# Nanobody design review: a bacterial ParB domain protein nuclease

Target, the ParB domain protein nuclease: MNIFIKDILSIQPSQLYINKEKLGRVNKYLDSVNIEDINPLPIKKIGNNIFFTDGHTRAYALYKRGIRKIKVYWDKDDLDWDFYLNCVCLCKEEKIYSIKDLEDKIVDPEDYFELWIKRCEKMYDDLKASSN

Starting nanobody: QVQLVEYGGGSVQAGGYLRLSCVASGSIFIDNIAGWYRQAPGKERELVASIGVVGNTNYADSVKGRFTISRDNAKNTVYLQMNSLKPEDTAVYYCAAIDTDINGLAYWGQGTQVTVSS

Predicted complex (target, then binder):
Amino acid sequence: MNIFIKDILSIQPSQLYINKEKLGRVNKYLDSVNIEDINPLPIKKIGNNIFFTDGHTRAYALYKRGIRKIKVYWDKDDLDWDFYLNCVCLCKEEKIYSIKDLEDKIVDPEDYFELWIKRCEKMYDDLKASSN
Amino acid sequence: QVQLVEYGGGSVQAGGYLRLSCVASGSIFIDNIAGWYRQAPGKERELVASIGVVGNTNYADSVKGRFTISRDNAKNTVYLQMNSLKPEDTAVYYCAAIDTDINGLAYWGQGTQVTVSS
Repeated sequence: MNIFIKDILSIQPSQLYINKEKLGRVNKYLDSVNIEDINPLPIKKIGNNIFFTDGHTRAYALYKRGIRKIKVYWDKDDLDWDFYLNCVCLCKEEKIYSIKDLEDKIVDPEDYFELWIKRCEKMYDDLKASSN
Repeated sequence: QVQLVEYGGGSVQAGGYLRLSCVASGSIFIDNIAGWYRQAPGKERELVASIGVVGNTNYADSVKGRFTISRDNAKNTVYLQMNSLKPEDTAVYYCAAIDTDINGLAYWGQGTQVTVSS
């Protein structure tokens, strides 16, 4: 795993909402650790898009703590990149271009499920049904 | 405090079925990986099945085709349907939630006994 430093605001989100309850747990965790002990965040480059593949809640929490330079690594997992690119597209349509843009997207768990998780499940199923 | 509680364990004859459920006290399963693990006496705890946030599943080779993991996010519950049970499936079954935003921190249930007799 090759770890390097990027500006947190230079990375495109692939998640449109932040679960408020999870943010609370992540904040408690961050209060209890040294910054140096935080695992790097996974990112992917496809075409002109460099985006987070995971860790949006932690990235947002770090941003709110004034952290701008973060440890990242290229995600080498064999993930569904069509699904991720659709998620990136949805974020851009809502003018979410960096983690700071998620400030108005922090929602309670019920809304997170209704507005994001159900949407993701349908999108994933639709892509699986149309793959040929 | 996050709490996970397993239900549905018990004793059955080989070839039988059981359905385990794991209920969380918070919304832990909504955006975390969920999984079922098992530990037989004298053995290491092993992964049985996992389900990712978008419903992607993974199974141990020993249970593929016989076990099905699923989740109901509205009920904050994860299930394991166990069909065609074998004596080798006898173990304590634990549910877990894995939070990748907290360095892969796992929240564990207390476990439920599954006993399969020949």

The site was largely helical. On one side, target Lys22, Arg25 and Arg58 formed a basic patch, accompanied by Asn19, Glu21, Val26, Tyr29, Asn39 and Asp54. Elsewhere, target Phe83, Pro109, Tyr112, Phe113, Ile117 and Tyr124 offered hydrophobic surface, and a loop carried the acidic Asp78.

All structures and effects here came from a computer model's assessment of the interface, not from measurement. Each design was built on the best one so far, called the reference, and compared with it. Numbering runs sequentially along each chain and follows no antibody scheme.

## CDR1 and CDR3 around the basic patch

The first design changed binder Ala34 to Gly, at a CDR1 position with no lasting target contact. Predicted affinity stayed about level, and the starting design remained the reference. Glycine did not reach the target either. Binder Ser27 lost its backbone hydrogen bond to target Glu21 and its contact with Pro109, at no apparent cost.

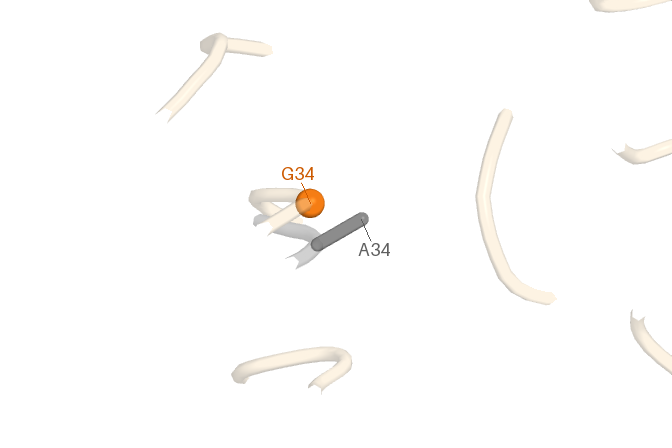
Ala34 to Gly, with the old side chain gray and the new orange; target residues, blue in the close-ups, are too distant to appear here. Each close-up shows one of several predicted models, with close polar atoms joined by dashes; the discussion ignores those that don't recur across predictions.

In CDR3, Asp99 to Tyr replaced a residue that formed a salt bridge with target Lys22. The design came out far behind in the prediction. The model could not place it reliably, so its new contacts were unknown. Trading a small, complementary charge for a bulky neutral ring probably left the lysine without an important partner.

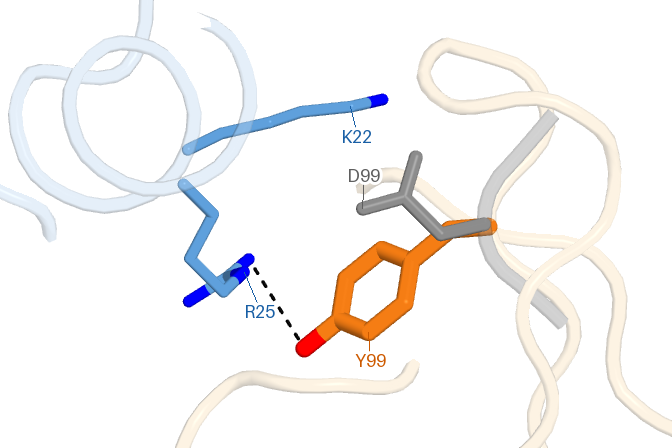
Asp99 to Tyr, shown with target Lys22 and Arg25.

Asn103 to Trp altered a CDR3 residue that hydrogen-bonded to target Tyr29, Asn39 and Arg58, including the backbone of Asn39. Predicted affinity fell steeply, and no dependable binding arrangement emerged. A compact amide can both donate and accept hydrogen bonds, a role that the much larger indole was unlikely to fill.

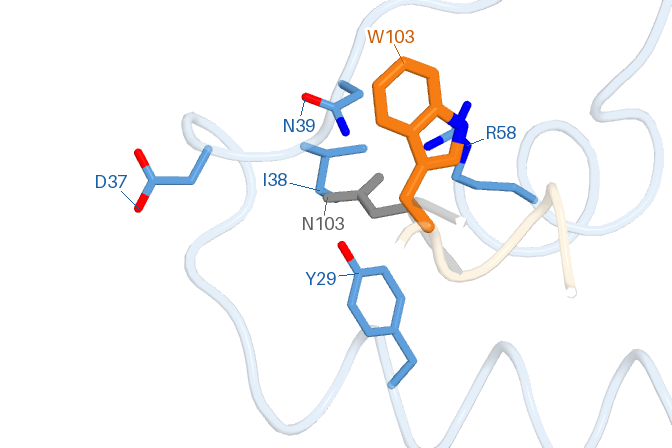
Asn103 to Trp, with target Tyr29, Asn39 and Arg58 among its neighbours.

The next design combined Asp31 to Trp in CDR1 with Asn56 to Trp in CDR2. Asp31 had hydrogen-bonded to target Asn19, held Lys22 through a salt bridge and a backbone hydrogen bond, and rested against Tyr112. Binder Asn56 only grazed target Tyr124. The pair came out behind in the prediction, with an uncertain placement. Losing the aspartate's polar network was a plausible cause, though neither replacement was tested alone.

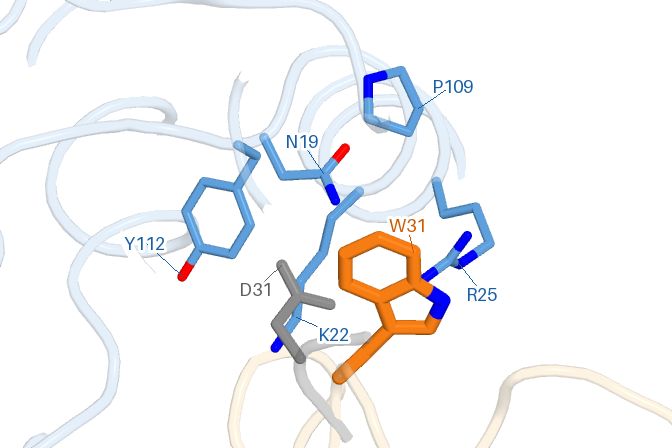
Asp31 to Trp, shown near target Asn19, Lys22 and Tyr112.

Asp31 to Thr changed that same aspartate, this time alongside Ile102 to Lys in CDR3, where isoleucine lay against target Arg25, Val26 and Tyr29. A large fall in predicted affinity followed, and the model settled on no trustworthy pose. Removing an acid and adding a base probably both suited the basic patch poorly, but their shares could not be separated.

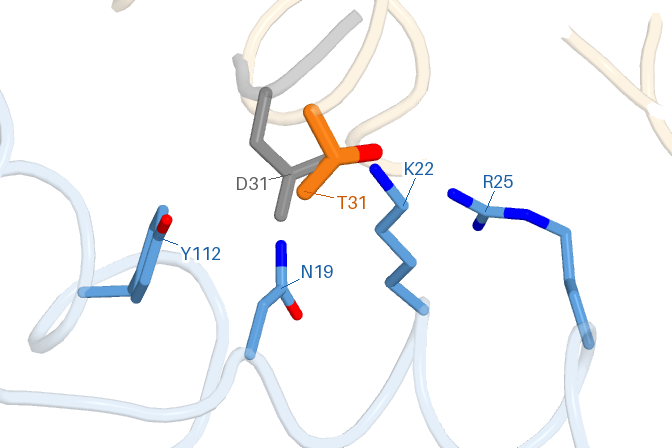
Asp31 to Thr, laid onto the earlier design's pose beside target Asn19, Lys22, Arg25 and Tyr112.

## The aromatic surface and the Asp78 loop

Ile30 to Leu was paired with Asn56 to Arg. In CDR1, Ile30 had leaned on target Tyr112, while binder Asn56 had only its glancing contact with target Tyr124. Predicted affinity rose, and this design became the reference.

Leu30 reached both Tyr112 and Phe113 of the target, and Arg56 hydrogen-bonded to the backbone of target Asp78 and lay against Leu79. Binder Ser27 gained a hydrogen bond to target Asn19, while framework Asn73 and Ala74 met target Ile117 and Phe113, respectively. Leucine's different branching may have fitted the rings better, and arginine's length probably brought the loop within reach. Either or both could have supplied the gain.

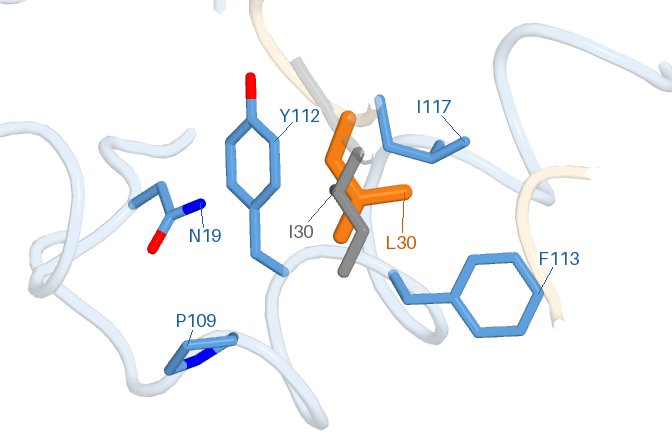
Ile30 to Leu, with target Tyr112, Phe113 and Ile117 among the residues drawn.

Within CDR1, Ser27 to Tyr came together with Asn32 to Trp. The serine had hydrogen-bonded to target Asn19 and Glu21 and touched Pro109, and the asparagine had hydrogen-bonded to target Lys22. The prediction put this design far behind the reference. Tyr27 lay against target Pro109, Glu110 and Phe113, and Trp32 against target Arg25. The added aromatic packing apparently could not make up for the lost hydrogen bonds.

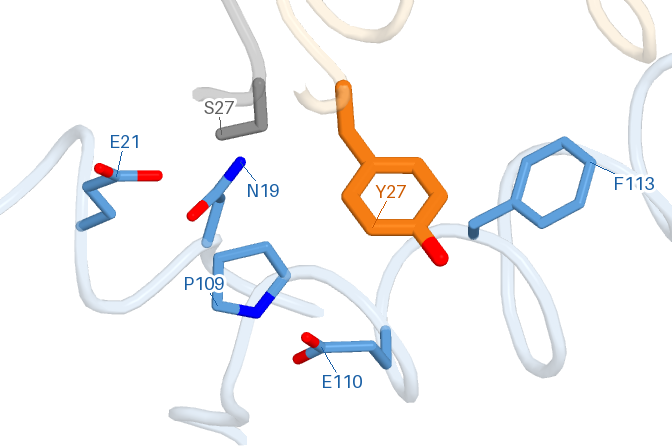
Ser27 to Tyr, shown with target Asn19, Glu21, Pro109, Glu110 and Phe113.

Asp31 to Glu and Arg56 to Lys both preserved charge. In this reference, Asp31 hydrogen-bonded to target Asn19, Tyr112 and Lys22, while Arg56 engaged target Asp78 and Leu79. Predicted affinity fell. Glu31 kept those hydrogen bonds and added a salt bridge to target Lys22; Lys56 still bonded to the backbone of target Asp78 but lost Leu79. That lost packing, or the cost of ordering a longer acid, may have outweighed the new salt bridge.

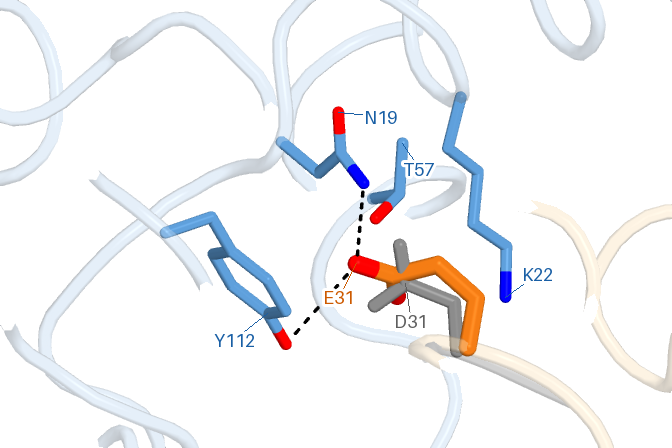
Asp31 to Glu, beside target Asn19, Lys22, Thr57 and Tyr112.

## Along the CDR3 and CDR1 loops

Ala106 to His changed a CDR3 residue that made no persistent contact with the target. The design came out about even in the prediction and was not carried forward. Histidine also stayed clear of the target, which suggested room for a larger side chain here.

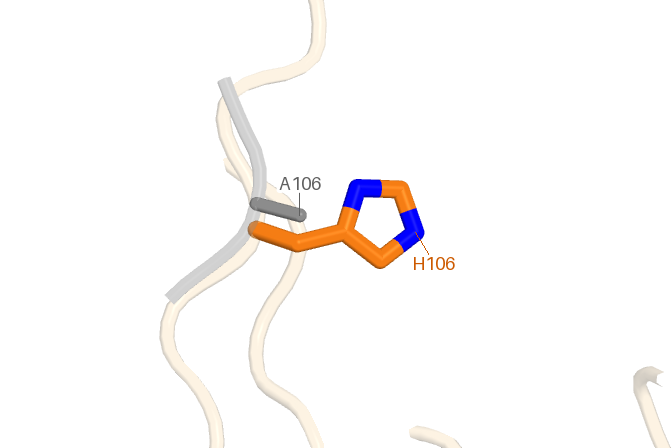
Ala106 to His, with no target residue near enough to draw.

Asp101 to Pro replaced a CDR3 residue nestled among target Lys22, Gly55, Thr57 and Arg58. It formed a salt bridge with Lys22 and a hydrogen bond to the backbone of Arg58, although it also sat near the like charge of target Asp54. Predicted affinity dropped sharply.

Proline made no stable contact. Binder Thr100 lost its hydrogen bonds to target Asp54 and Arg58, and binder Ile102 exchanged target Arg25 for Asn39. Proline lacks both the charge and a backbone NH, and its ring probably reshaped the loop as well.

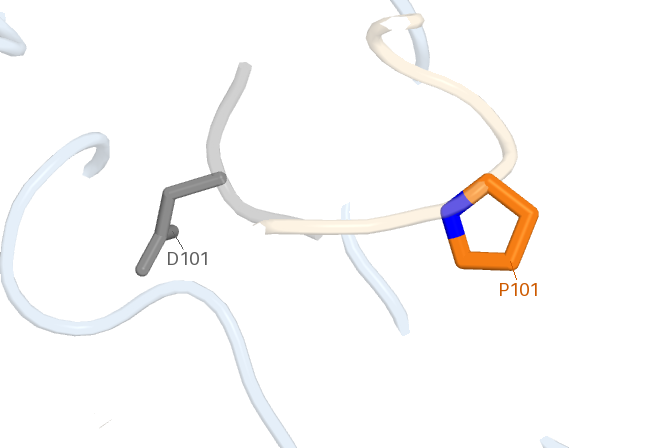
Asp101 to Pro, with the old binder laid onto the new pose and no target residue within drawing range.

In CDR1, binder Phe29 to Leu altered a residue with no regular partner on the target. Predicted affinity was essentially unchanged, so the reference stood. Leucine found no partner either, and binder Asn103 lost its packing against target Asn39. The ring seemed dispensable, at least with another hydrophobic residue in its place.

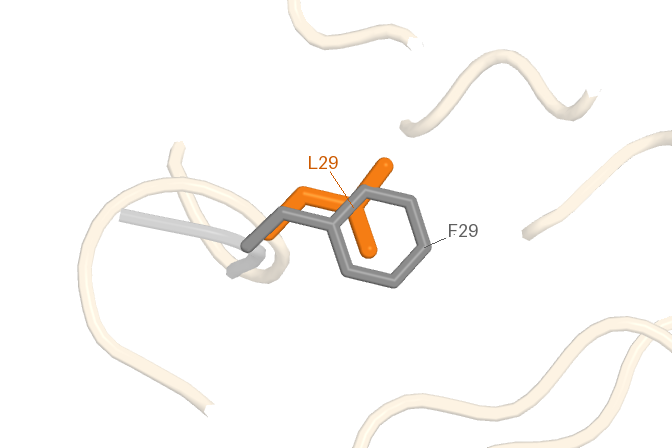
Binder Phe29 to Leu, with no target residue close enough to show.

Leu30 to Gly and Asp31 to Leu were made together. Leu30 had covered target Tyr112 and Phe113, and Asp31 had bonded to target Asn19, Lys22 and Tyr112. This design finished far behind in the prediction. Gly30 offered only a backbone hydrogen bond to target Lys22, Leu31 had no lasting contact, and binder Ser27 lost its bonds to target Asn19 and Glu21. Binder Phe29 now met target Phe113 and binder Asn32 bonded to target Asp54, suggesting that CDR1 had rearranged into a poorer fit.

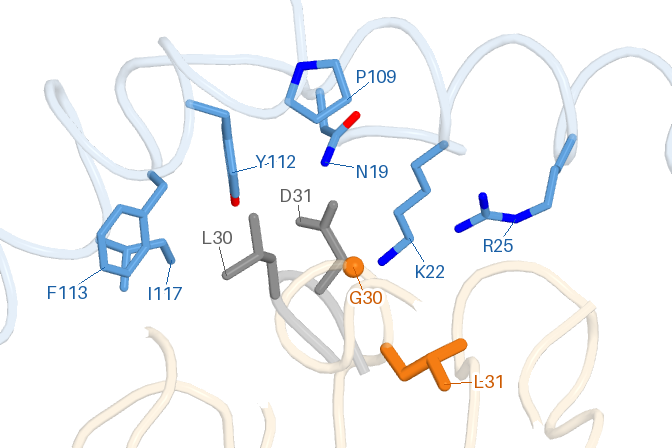
Leu30 to Gly and Asp31 to Leu, near target Asn19, Lys22, Tyr112 and Phe113.

Another design joined Leu30 to Ser with Ile102 to Val. The leucine had rested on target Tyr112 and Phe113, and the isoleucine on target Arg25, Val26 and Tyr29. Predicted affinity fell a long way. Ser30 merely brushed target Tyr112 and Ile117, while Val102 kept target Val26 and Tyr29 but lost Arg25. Both smaller side chains gave up packing, which probably explained the fall, though neither was isolated.

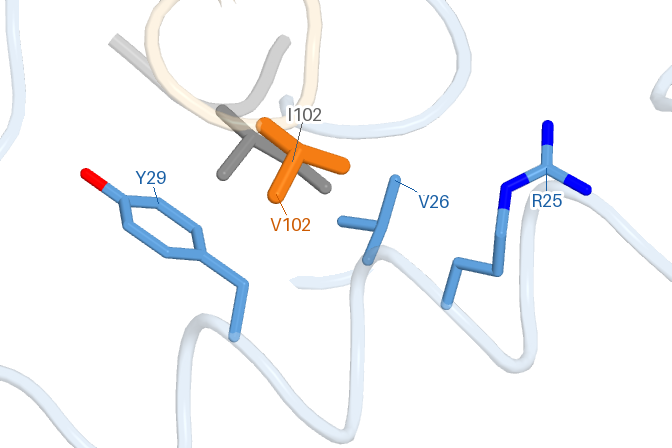
Ile102 to Val, shown with target Arg25, Val26 and Tyr29.

## CDR2, the CDR3 flank and position 30

Gly52 to Pro changed a CDR2 position that had no sustained contact with the target. The design came out ahead in the prediction and became the reference. Proline made no contact itself, but binder Val53 now met target Ile117, and binder Arg56 formed a salt bridge with target Asp78. Binder Thr100 lost its backbone hydrogen bond to target Arg58. Proline restricts the backbone far more than glycine, so it may have held CDR2 in a shape that presented its neighbours well.

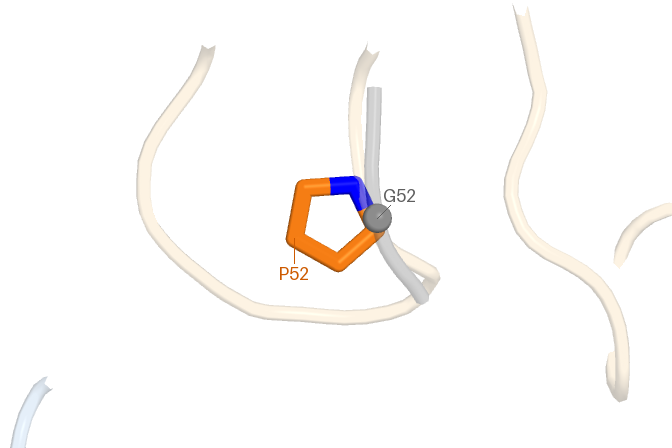
Gly52 to Pro, with the target too distant to be drawn.

Gly104 to Asn was combined with Ala106 to His, at CDR3 positions where neither old residue steadily touched the target. Predicted affinity rose, and both replacements entered the reference. The new side chains also stayed off the target. However, binder Thr100 regained its backbone bond to target Arg58, and binder Asp101 gained a salt bridge to that arginine and no longer sat close to target Asp54.

An adjusted loop shape was the likely reason. The earlier neutral result for His106 pointed toward Asn104, but that design lacked Pro52, and a joint effect remained possible.

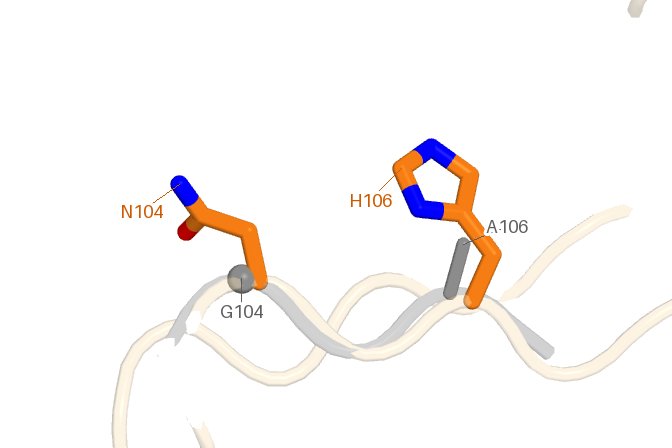
Gly104 to Asn and Ala106 to His, with no target residue in drawing range.

Pro52 to Thr revisited the CDR2 position, where proline had no direct target partner. The prediction placed this design behind the reference. Threonine likewise made no contact, and the salt bridge from binder Arg56 to target Asp78 disappeared. With both glycine and threonine trailing proline, backbone restraint seemed a better explanation than simply having a side chain.

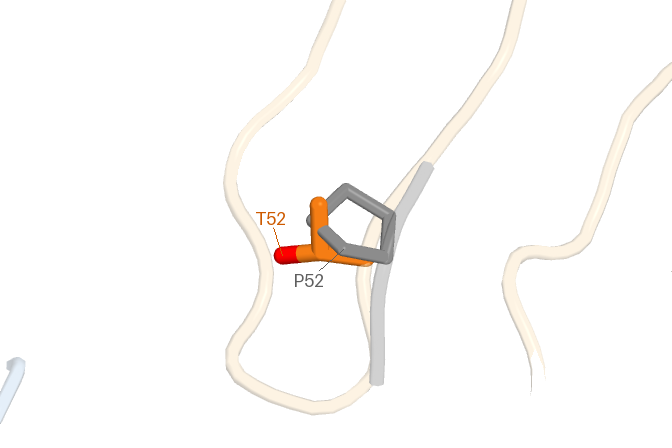
Pro52 to Thr, with no target residue close enough to appear.

Leu30 to Ser was paired with Asn104 to Gly. Leu30 had lain against target Tyr112 and Phe113, whereas Asn104 had no consistent contact. Predicted affinity fell heavily. Ser30 only skimmed target Asn19, Tyr112 and Ile117. The recently gained links from binder Thr100 and Asp101 to target Arg58 vanished, and Asp101 again approached target Asp54, although binder Asn103 gained hydrogen bonds to target Tyr29 and Asn39. This reversal fitted a loop-shaping role for Asn104, but lost packing at position 30 could also have driven the fall.

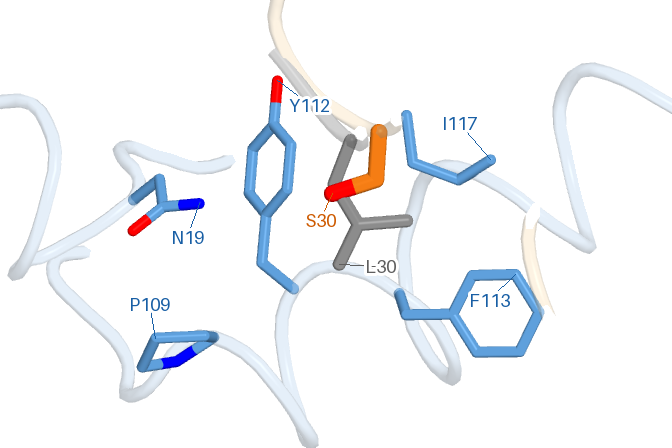
Leu30 to Ser, beside target Asn19, Pro109, Tyr112, Phe113 and Ile117.

## The whole interface

The best design carried Ile30 to Leu, Gly52 to Pro, Asn56 to Arg, Gly104 to Asn and Ala106 to His. It came out far ahead of the starting nanobody in the prediction, with a confidently modelled interface.

Final nanobody: QVQLVEYGGGSVQAGGYLRLSCVASGSIFLDNIAGWYRQAPGKERELVASIPVVGRTNYADSVKGRFTISRDNAKNTVYLQMNSLKPEDTAVYYCAAIDTDINNLHYWGQGTQVTVSS

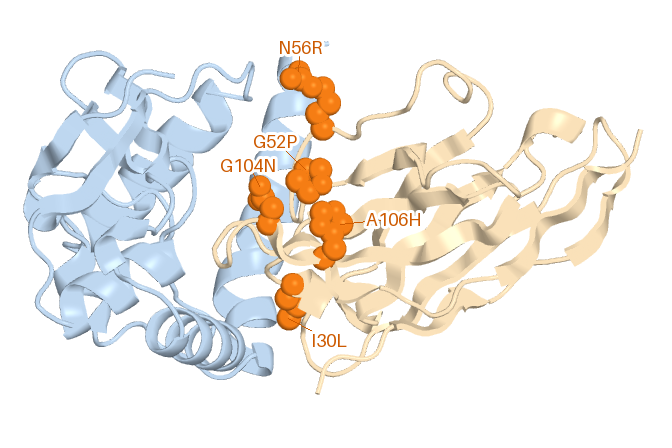
The final complex, with the target pale blue, the binder pale orange and the side chains that differ from the start as orange spheres.

At the basic patch, the predictions favored short acids and compact polar residues. Binder Asp31, Asp99 and Asp101 gathered around target Lys22, with Asp101 also pairing with target Arg58. Binder Ser27 hydrogen-bonded to target Asn19 and Glu21, Thr100 to target Asp54 and Arg58, and Asn103 to target Asn39.

On the hydrophobic surfaces, they favored substantial aliphatic side chains: binder Leu30 on target Tyr112 and Phe113, and binder Ile102 on target Arg25, Val26 and Tyr29. Binder Val53, Val54, Asn73 and Ala74 extended the packing but were never varied. The preferred designs also had the long, basic Arg56 reaching target Asp78, with Pro52 and probably Asn104 helping through loop shape.

The predictions argued against large aromatics in place of the polar contacts, removing acids near target Lys22, proline at binder position 101, and shrinking binder Leu30 or Ile102. Several of these warnings rested on paired replacements; the clearest evidence from single replacements supported keeping binder Pro52, Asp99, Asp101 and Asn103.